Editing a nanobody against thioredoxin

The starting design was a 112-residue nanobody with no settled position on its target, a thioredoxin from Opitutaceae. All structures here were modeled, so every effect on binding is a prediction rather than a measurement.

Target: MESTSSLVSHATVADFASVALDASADRLVLVDFWAGWCGPCKAMSPVLDEIASTHPDTVKVVKVDVDSEQKLALDHGIRALPTLLLIKDRAVVKQLVGLQSAAAISEAVAAA

Starting nanobody: EVQLVESGGGLVQAGGSLRLSCVASGISIGDSILAWYRQPPGNERDWVATIMKKMILYADSVKGRFTVSRDNAKNTLYLQMNSLEPEDTATYYCWDNDRQIWGQGTLVTVSS

The predicted pose of the binder on its target:
Amino acid sequence: MESTSSLVSHATVADFASVALDASADRLVLVDFWAGWCGPCKAMSPVLDEIASTHPDTVKVVKVDVDSEQKLALDHGIRALPTLLLIKDRAVVKQLVGLQSAAAISEAVAAA
Amino acid sequence: EVQLVESGGGLVQAGGSLRLSCVASGISIGDSILAWYRQPPGNERDWVATIMKKMILYADSVKGRFTVSRDNAKNTLYLQMNSLEPEDTATYYCWDNDRQIWGQGTLVTVSS
Repeated sequence: MESTSSLVSHATVADFASVALDASADRLVLVDFWAGWCGPCKAMSPVLDEIASTHPDTVKVVKVDVDSEQKLALDHGIRALPTLLLIKDRAVVKQLVGLQSAAAISEAVAAA
Repeated sequence: EVQLVESGGGLVQAGGSLRLSCVASGISIGDSILAWYRQPPGNERDWVATIMKKMILYADSVKGRFTVSRDNAKNTLYLQMNSLEPEDTATYYCWDNDRQIWGQGTLVTVSS
């Protein structure tokens, strides 16, 4: 039950630069904008958990709860959930909007 | 069959107001993430606004002039457009995030 929380970093407006942008120098950072009431977000969560656990040296998953972090959502132009930002070297290199399959996310990760 | 049907478009003078409706059939739009997009003549479809459970997001160009709401009993999404400008001329579409369904669109023309 706690597996999703224990495998995934959570960010706030205060620490986003550190946990996502700075970290993106070392690993591809997948930033998942989500909410607890969002059905498609819940469906995508185990896919992200598996990617994080399978590629811990090359991929980091960071989650942003849009209910708690409305400013981060607004600043990144989040207008649908889930939205996944792929960040490398402090830049967003890809945005995936809506529910994504494991194959679609893996393809985007490989291309980044 | 699942459908979203927009209505309420038309010709209006600059400074005027219109209210658009998007009626869903075959699904309940209850706690879904819902959005309005618009396509100006000869241009790409642009995001206008998204309504979520705890927040409503607006494009900068419409903030303060447009208001999104929904009536779950009528299965209807609304867009109240005030202080209309010629640049608001477009076909307006509603969109349901969870089901990824588009409406057919309703044309709004704002004359100067």

Numbering runs sequentially along each chain, not by an antibody scheme. Each variant carried edits to the parent sequence, meaning the best nanobody so far.

When methionine 55 to phenylalanine and leucine 57 to methionine were introduced into the binding loop CDR2, predicted binding improved. A defined pose emerged, with Phe55 against target Val66, Gln70, Ala73 and Leu74, and Met57 against target Leu74, Gly77 and Ile78. An aromatic ring and a flexible nonpolar chain plausibly suited this largely hydrophobic patch. Both edits were carried forward.

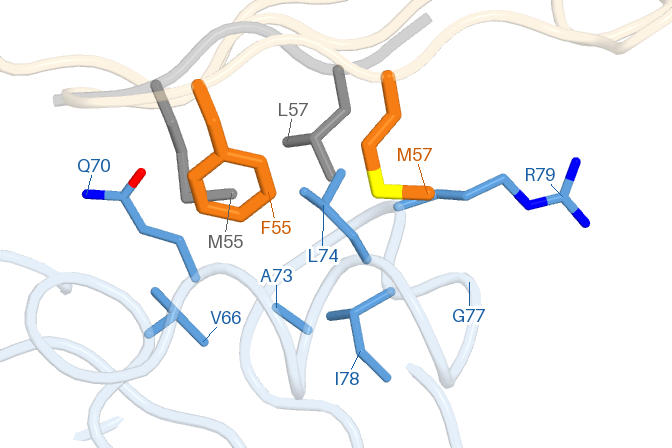
Methionine 55 to phenylalanine and leucine 57 to methionine near target Val66 and Leu74, with old side chains gray, new ones orange and target residues blue. Only one of the repeated predictions is pictured each time, with dashes for its possible hydrogen bonds; the text goes by what most predictions agree on, which may be fewer bonds.

Taken together, isoleucine 33 to proline, lysine 54 to phenylalanine and asparagine 97 to tyrosine appeared to strongly disfavor modeled binding. Ile33 had touched target Trp37 and Leu81, Lys54 had met target Asp67, and Asn97 had hydrogen-bonded to the target's Leu81 backbone. No reliable pose remained, perhaps because rings displaced polar partners or proline distorted CDR1.

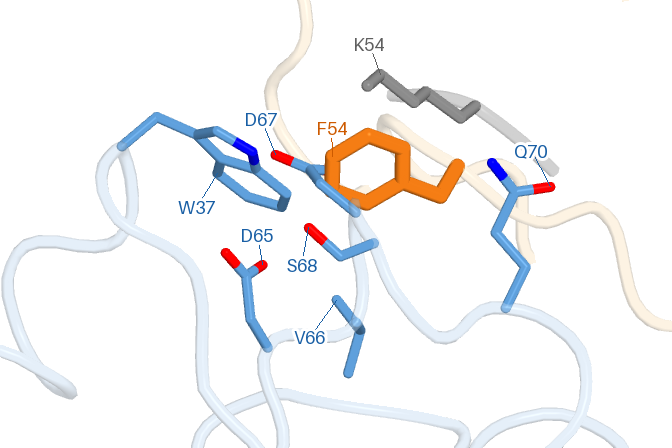
Lysine 54 to phenylalanine near target Asp67 and Gln70, overlaid on the parent's pose.

The variant with aspartate 31 to leucine and methionine 52 to glutamate was predicted to perform far worse than the parent sequence. Asp31 had only grazed target Trp37, whereas Met52 had rested against target Ile78, Arg79 and Leu81. Burying a charge among nonpolar groups is costly, which may explain why the placement became uncertain.

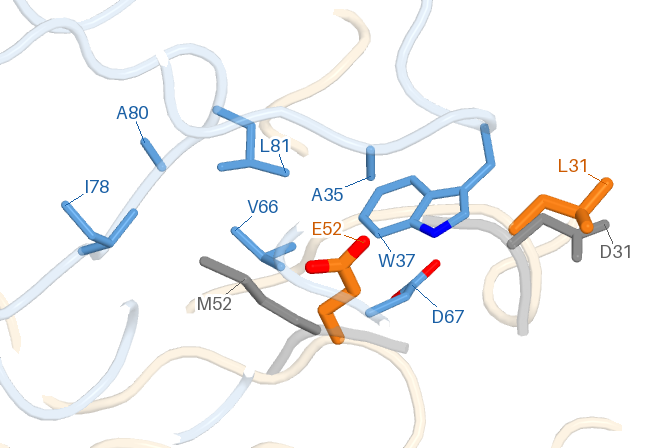
Methionine 52 to glutamate and aspartate 31 to leucine with target Trp37, Ile78 and Leu81, overlaid on the parent's pose.

With threonine 50 to tyrosine and asparagine 97 to phenylalanine, the modeled complex bound far less tightly. The original residues had hydrogen-bonded to the target backbone, Thr50 at Arg79 and Asn97 at Leu81. Bulky rings probably could not reproduce those close polar contacts, and no clear pose emerged.

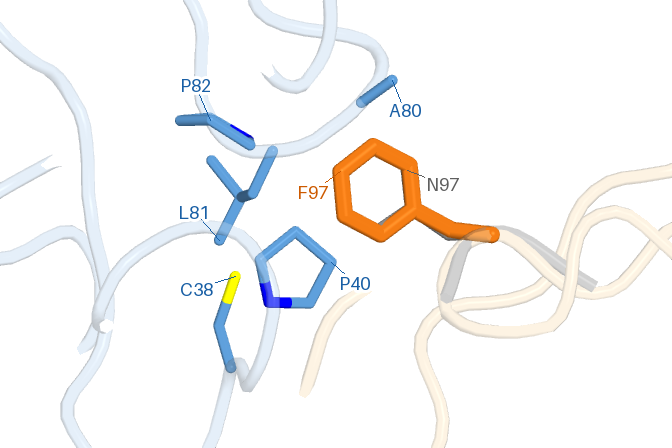
Asparagine 97 to phenylalanine near target Pro40 and Leu81, overlaid on the parent's pose.

Set against the parent sequence, the variant with isoleucine 33 to glutamate, phenylalanine 55 to serine and aspartate 98 to asparagine had much weaker predicted binding. Its position was unresolved. Asp98 had touched target Pro40, but the likelier cost was removing nonpolar cover from target Trp37 and Leu81 (by Ile33) and the patch around target Leu74 (by Phe55).

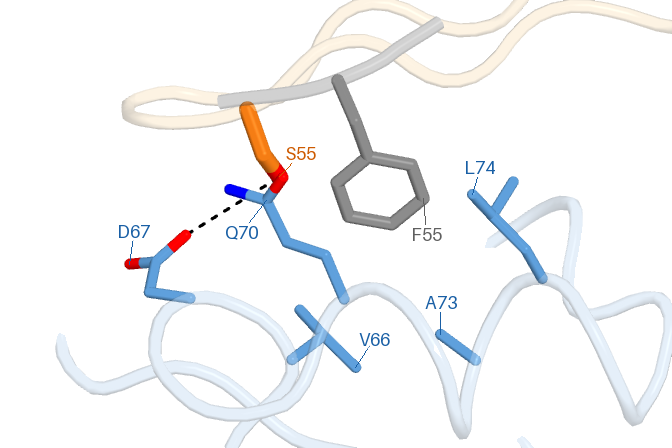
Phenylalanine 55 to serine near target Val66, Ala73 and Leu74.

Lysine 53 to tyrosine with lysine 54 to arginine rendered the modeled binder much less sticky. Lys53 had lain against target Trp37, and Lys54 against target Asp67. Lysine can pair favorably with an aromatic face, but the contacts did not explain why these replacements left no dependable pose.

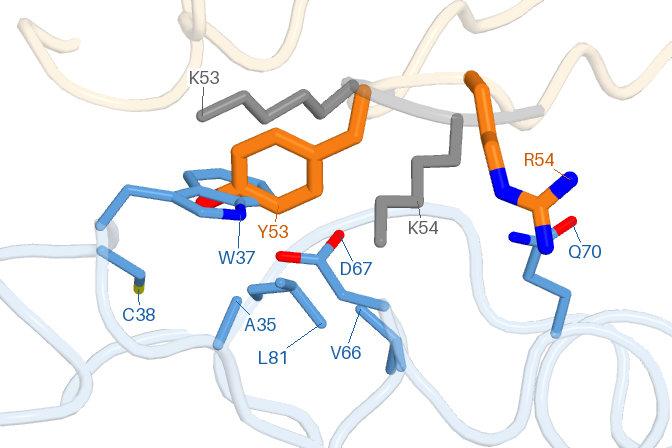
Lysine 53 to tyrosine and lysine 54 to arginine near target Trp37 and Asp67, overlaid on the parent's pose.

When isoleucine 33 to glycine, threonine 50 to serine and aspartate 98 to asparagine were introduced, predicted binding improved. Gly33 gave up isoleucine's packing and merely brushed target Trp37, while Ser50 preserved the hydrogen bond to the target's Arg79 backbone. Where Asp98 had touched target Pro40, Asn98 lay against target Trp37 and hydrogen-bonded to its backbone. An amide can donate a hydrogen bond where a carboxylate cannot, which may have helped, although the same edit had appeared in an earlier losing combination.

Elsewhere, binder Met52, Lys54 and Asn97 gained packing with target Ala80, Gln70 and Leu81, respectively, while binder Met52 and Met57 lost it with target Ile78. All three edits entered the parent sequence.

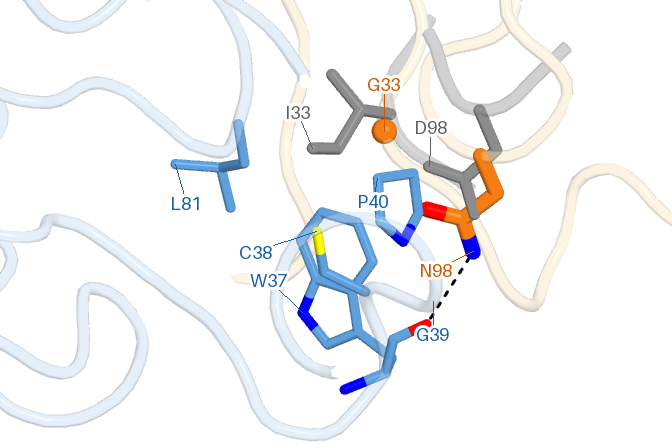
Aspartate 98 to asparagine and isoleucine 33 to glycine near target Trp37, Pro40 and Leu81.

As a pair, serine 32 to tyrosine and lysine 53 to glutamate appeared to strongly disfavor computed binding. Ser32 had skimmed target Trp37, and Lys53 had leaned on it. A negative charge beside that electron-rich ring may have contributed to the loss of a defined pose.

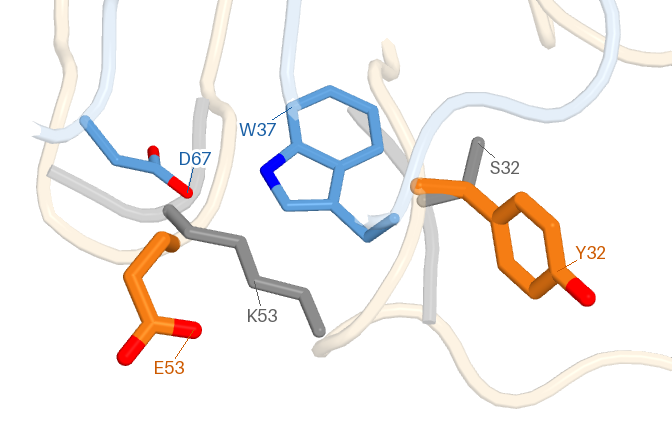
Lysine 53 to glutamate and serine 32 to tyrosine with target Trp37 and Asp67, overlaid on the parent's pose.

The variant with aspartate 31 to arginine and glycine 33 to tyrosine performed far worse in prediction than the parent sequence. Both original residues had only light contact with target Trp37. The larger replacements may have crowded it, though no trustworthy pose was available to show this.

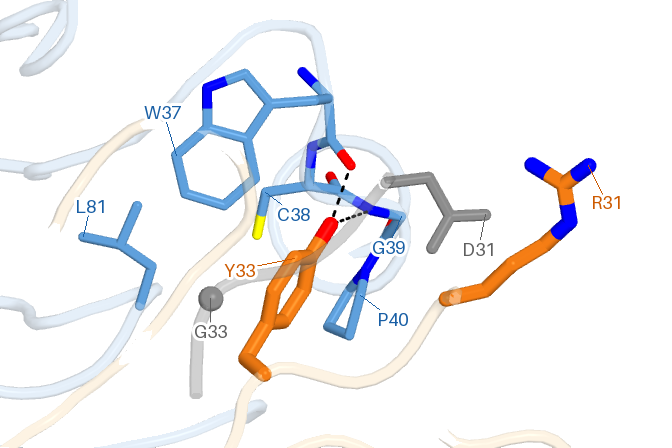
Glycine 33 to tyrosine and aspartate 31 to arginine with target Trp37, Pro40 and Leu81.

The complex carrying lysine 53 to isoleucine and asparagine 97 to leucine was predicted to bind far less tightly, and its geometry was uncertain. Leucine is close to asparagine in size, but its side chain cannot hydrogen-bond to the target's Leu81 backbone. Branched isoleucine may also have fitted target Trp37 less well than lysine.

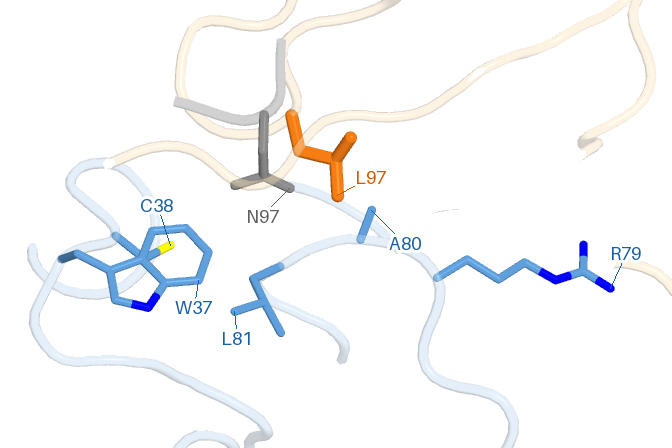
Asparagine 97 to leucine near target Ala80 and Leu81, overlaid on the parent's pose.

Compared with the parent sequence, serine 28 to threonine, glycine 30 to arginine and serine 32 to histidine gave much weaker computed binding. Ser28 and Gly30 had made no consistent target contact, and Ser32 had scarcely reached target Trp37. These contacts did not explain why the nanobody could no longer be placed reliably.

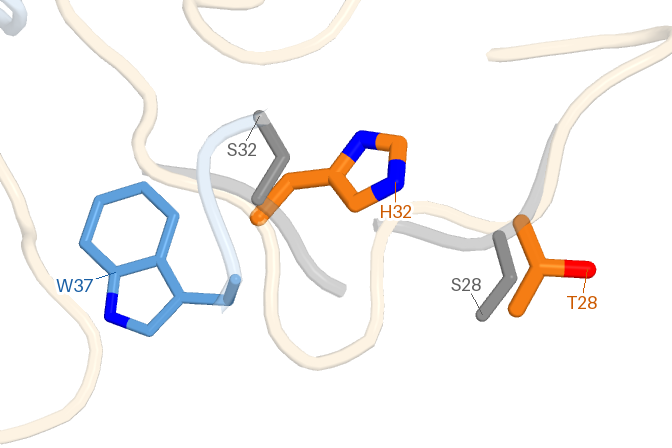
Serine 32 to histidine and serine 28 to threonine with target Trp37.

Glycine 33 to phenylalanine, lysine 54 to threonine and tryptophan 95 to serine made the modeled binder far less sticky, with no settled pose. Trp95 had covered target Ala80, and Lys54 had met target Asp67 and Gln70. Shrinking both while adding bulk beside target Trp37 plausibly spoiled the fit.

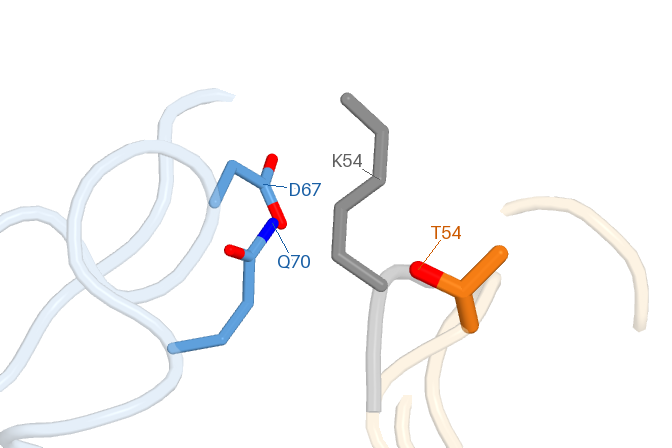
Lysine 54 to threonine near target Asp67 and Gln70, overlaid on the parent's pose.

When lysine 54 to leucine and asparagine 97 to arginine were introduced, predicted binding declined sharply and the pose became doubtful. Leucine offered no polar partner for target Asp67, and arginine was probably too long to reproduce asparagine's bond to the target's Leu81 backbone.

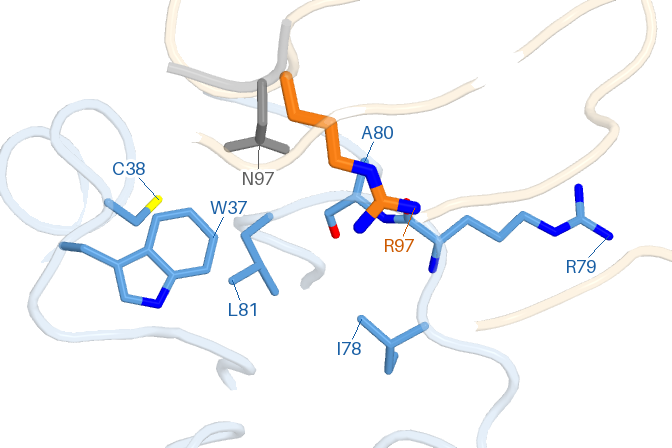
Asparagine 97 to arginine near target Arg79 and Leu81, overlaid on the parent's pose.

Together, lysine 54 to serine and glutamine 100 to aspartate appeared to strongly favor modeled binding. Ser54 kept lysine's contacts with target Asp67 and Gln70 and added hydrogen bonds to target Asp67 and the Val66 backbone. Neighboring binder Phe55 gained contact with target Ile78. Gln100 had grazed target Leu81, Gly98 and Leu99, whereas Asp100 made no lasting contact. The close fit of serine's small hydroxyl group seemed the likelier explanation, but neither edit was tested alone. Both were carried forward.

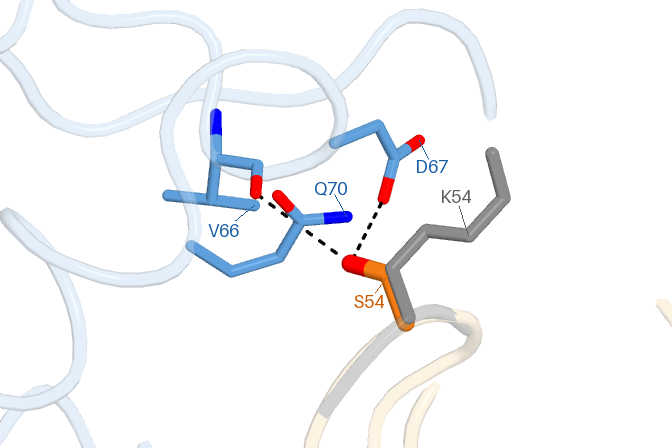
Lysine 54 to serine near target Val66, Asp67 and Gln70.

The variant with lysine 53 to phenylalanine, phenylalanine 55 to valine and asparagine 98 to leucine was predicted to perform far worse than this parent sequence. It lacked a convincing pose. Valine was probably too small to span target Val66, Ala73, Leu74 and Ile78. The other edits replaced partners of target Trp37, including the amide bonded to its backbone.

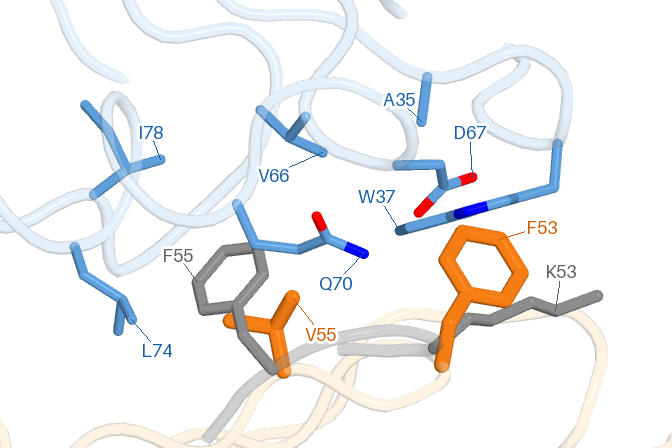
Phenylalanine 55 to valine and lysine 53 to phenylalanine near target Trp37, Val66 and Leu74, overlaid on the parent's pose.

With serine 50 to glycine and phenylalanine 55 to leucine, the computed complex bound far less tightly. Glycine removed the hydroxyl suited to the target's Arg79 backbone, and leucine offered less surface to the patch around target Leu74. Either loss could have left the pose unresolved.

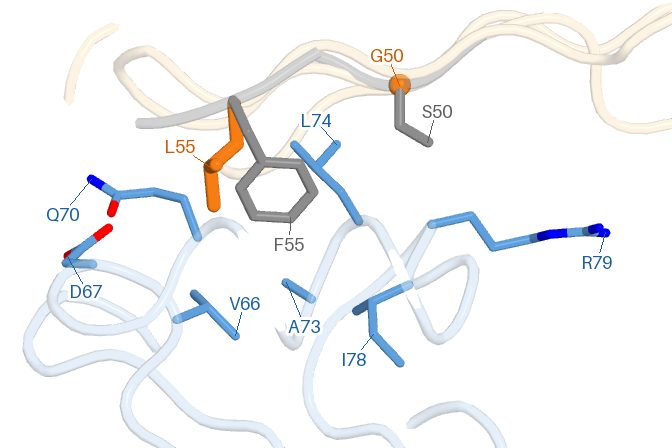
Phenylalanine 55 to leucine and serine 50 to glycine near target Leu74 and Arg79, overlaid on the parent's pose.

Against the parent sequence, serine 32 to tyrosine, glycine 33 to aspartate and tryptophan 95 to tyrosine gave much weaker predicted binding. Tyr32, like serine, only brushed target Trp37. Asp33 went beyond glycine's light touch, meeting target Trp37 and Ala80 and hydrogen-bonding to the Leu81 backbone, but Tyr95 lost tryptophan's contact with target Ala80.

Binder Met52 gained contact with target Arg79 and Leu81. Binder Ser54 gained a hydrogen bond to target Gln70 but lost its Val66 backbone bond and Asp67 packing, and binder Phe55 parted from target Ile78. The new contacts apparently did not repay these losses or the possible cost of burying aspartate.

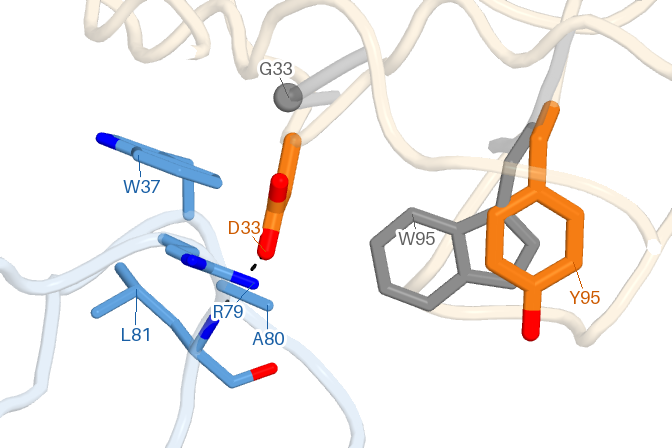
Glycine 33 to aspartate and tryptophan 95 to tyrosine near target Trp37, Ala80 and Leu81.

The best design overall carried Gly33, Ser50, Ser54, Phe55, Met57, Asn98 and Asp100. It had a confidently modeled interface and was predicted to bind far better than the start.

Final nanobody: EVQLVESGGGLVQAGGSLRLSCVASGISIGDSGLAWYRQPPGNERDWVASIMKSFIMYADSVKGRFTVSRDNAKNTLYLQMNSLEPEDTATYYCWDNNRDIWGQGTLVTVSS

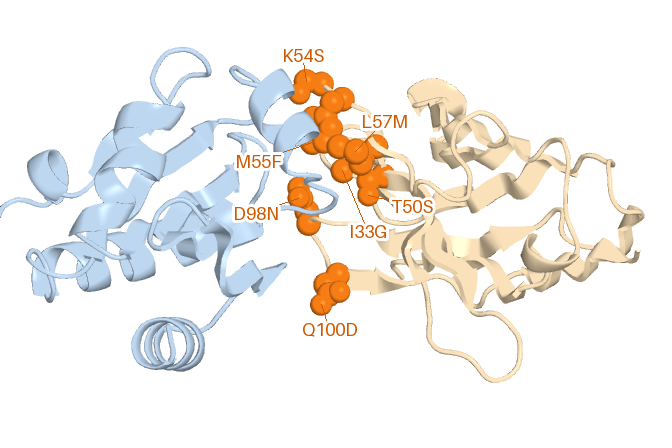
The whole final complex, with the target pale blue, the binder pale orange and side chains that differ from the start as orange spheres.

The predictions favored an interface carried by the binder's CDR2 and CDR3. Its nonpolar part used an aromatic Phe55 and a flexible Met57 around target Leu74, Met52 and Trp95 on target Ala80, and Met52 and the long chain of Lys53 on target Trp37. Framework Trp47 lay against target Arg79. Its polar part used short side chains that reached the target backbone: binder Ser50, Ser54, Asn97 and Asn98 bonded to target Arg79, Val66, Leu81 and Trp37, respectively.

The predictions disfavored variants that shrank binder Phe55 or Trp95, replaced Lys53, put a charge at position 52, enlarged CDR1 residues, or placed bulky or nonpolar groups at the hydrogen-bonding positions. Because every variant combined edits, these preferences for individual positions remain inferences.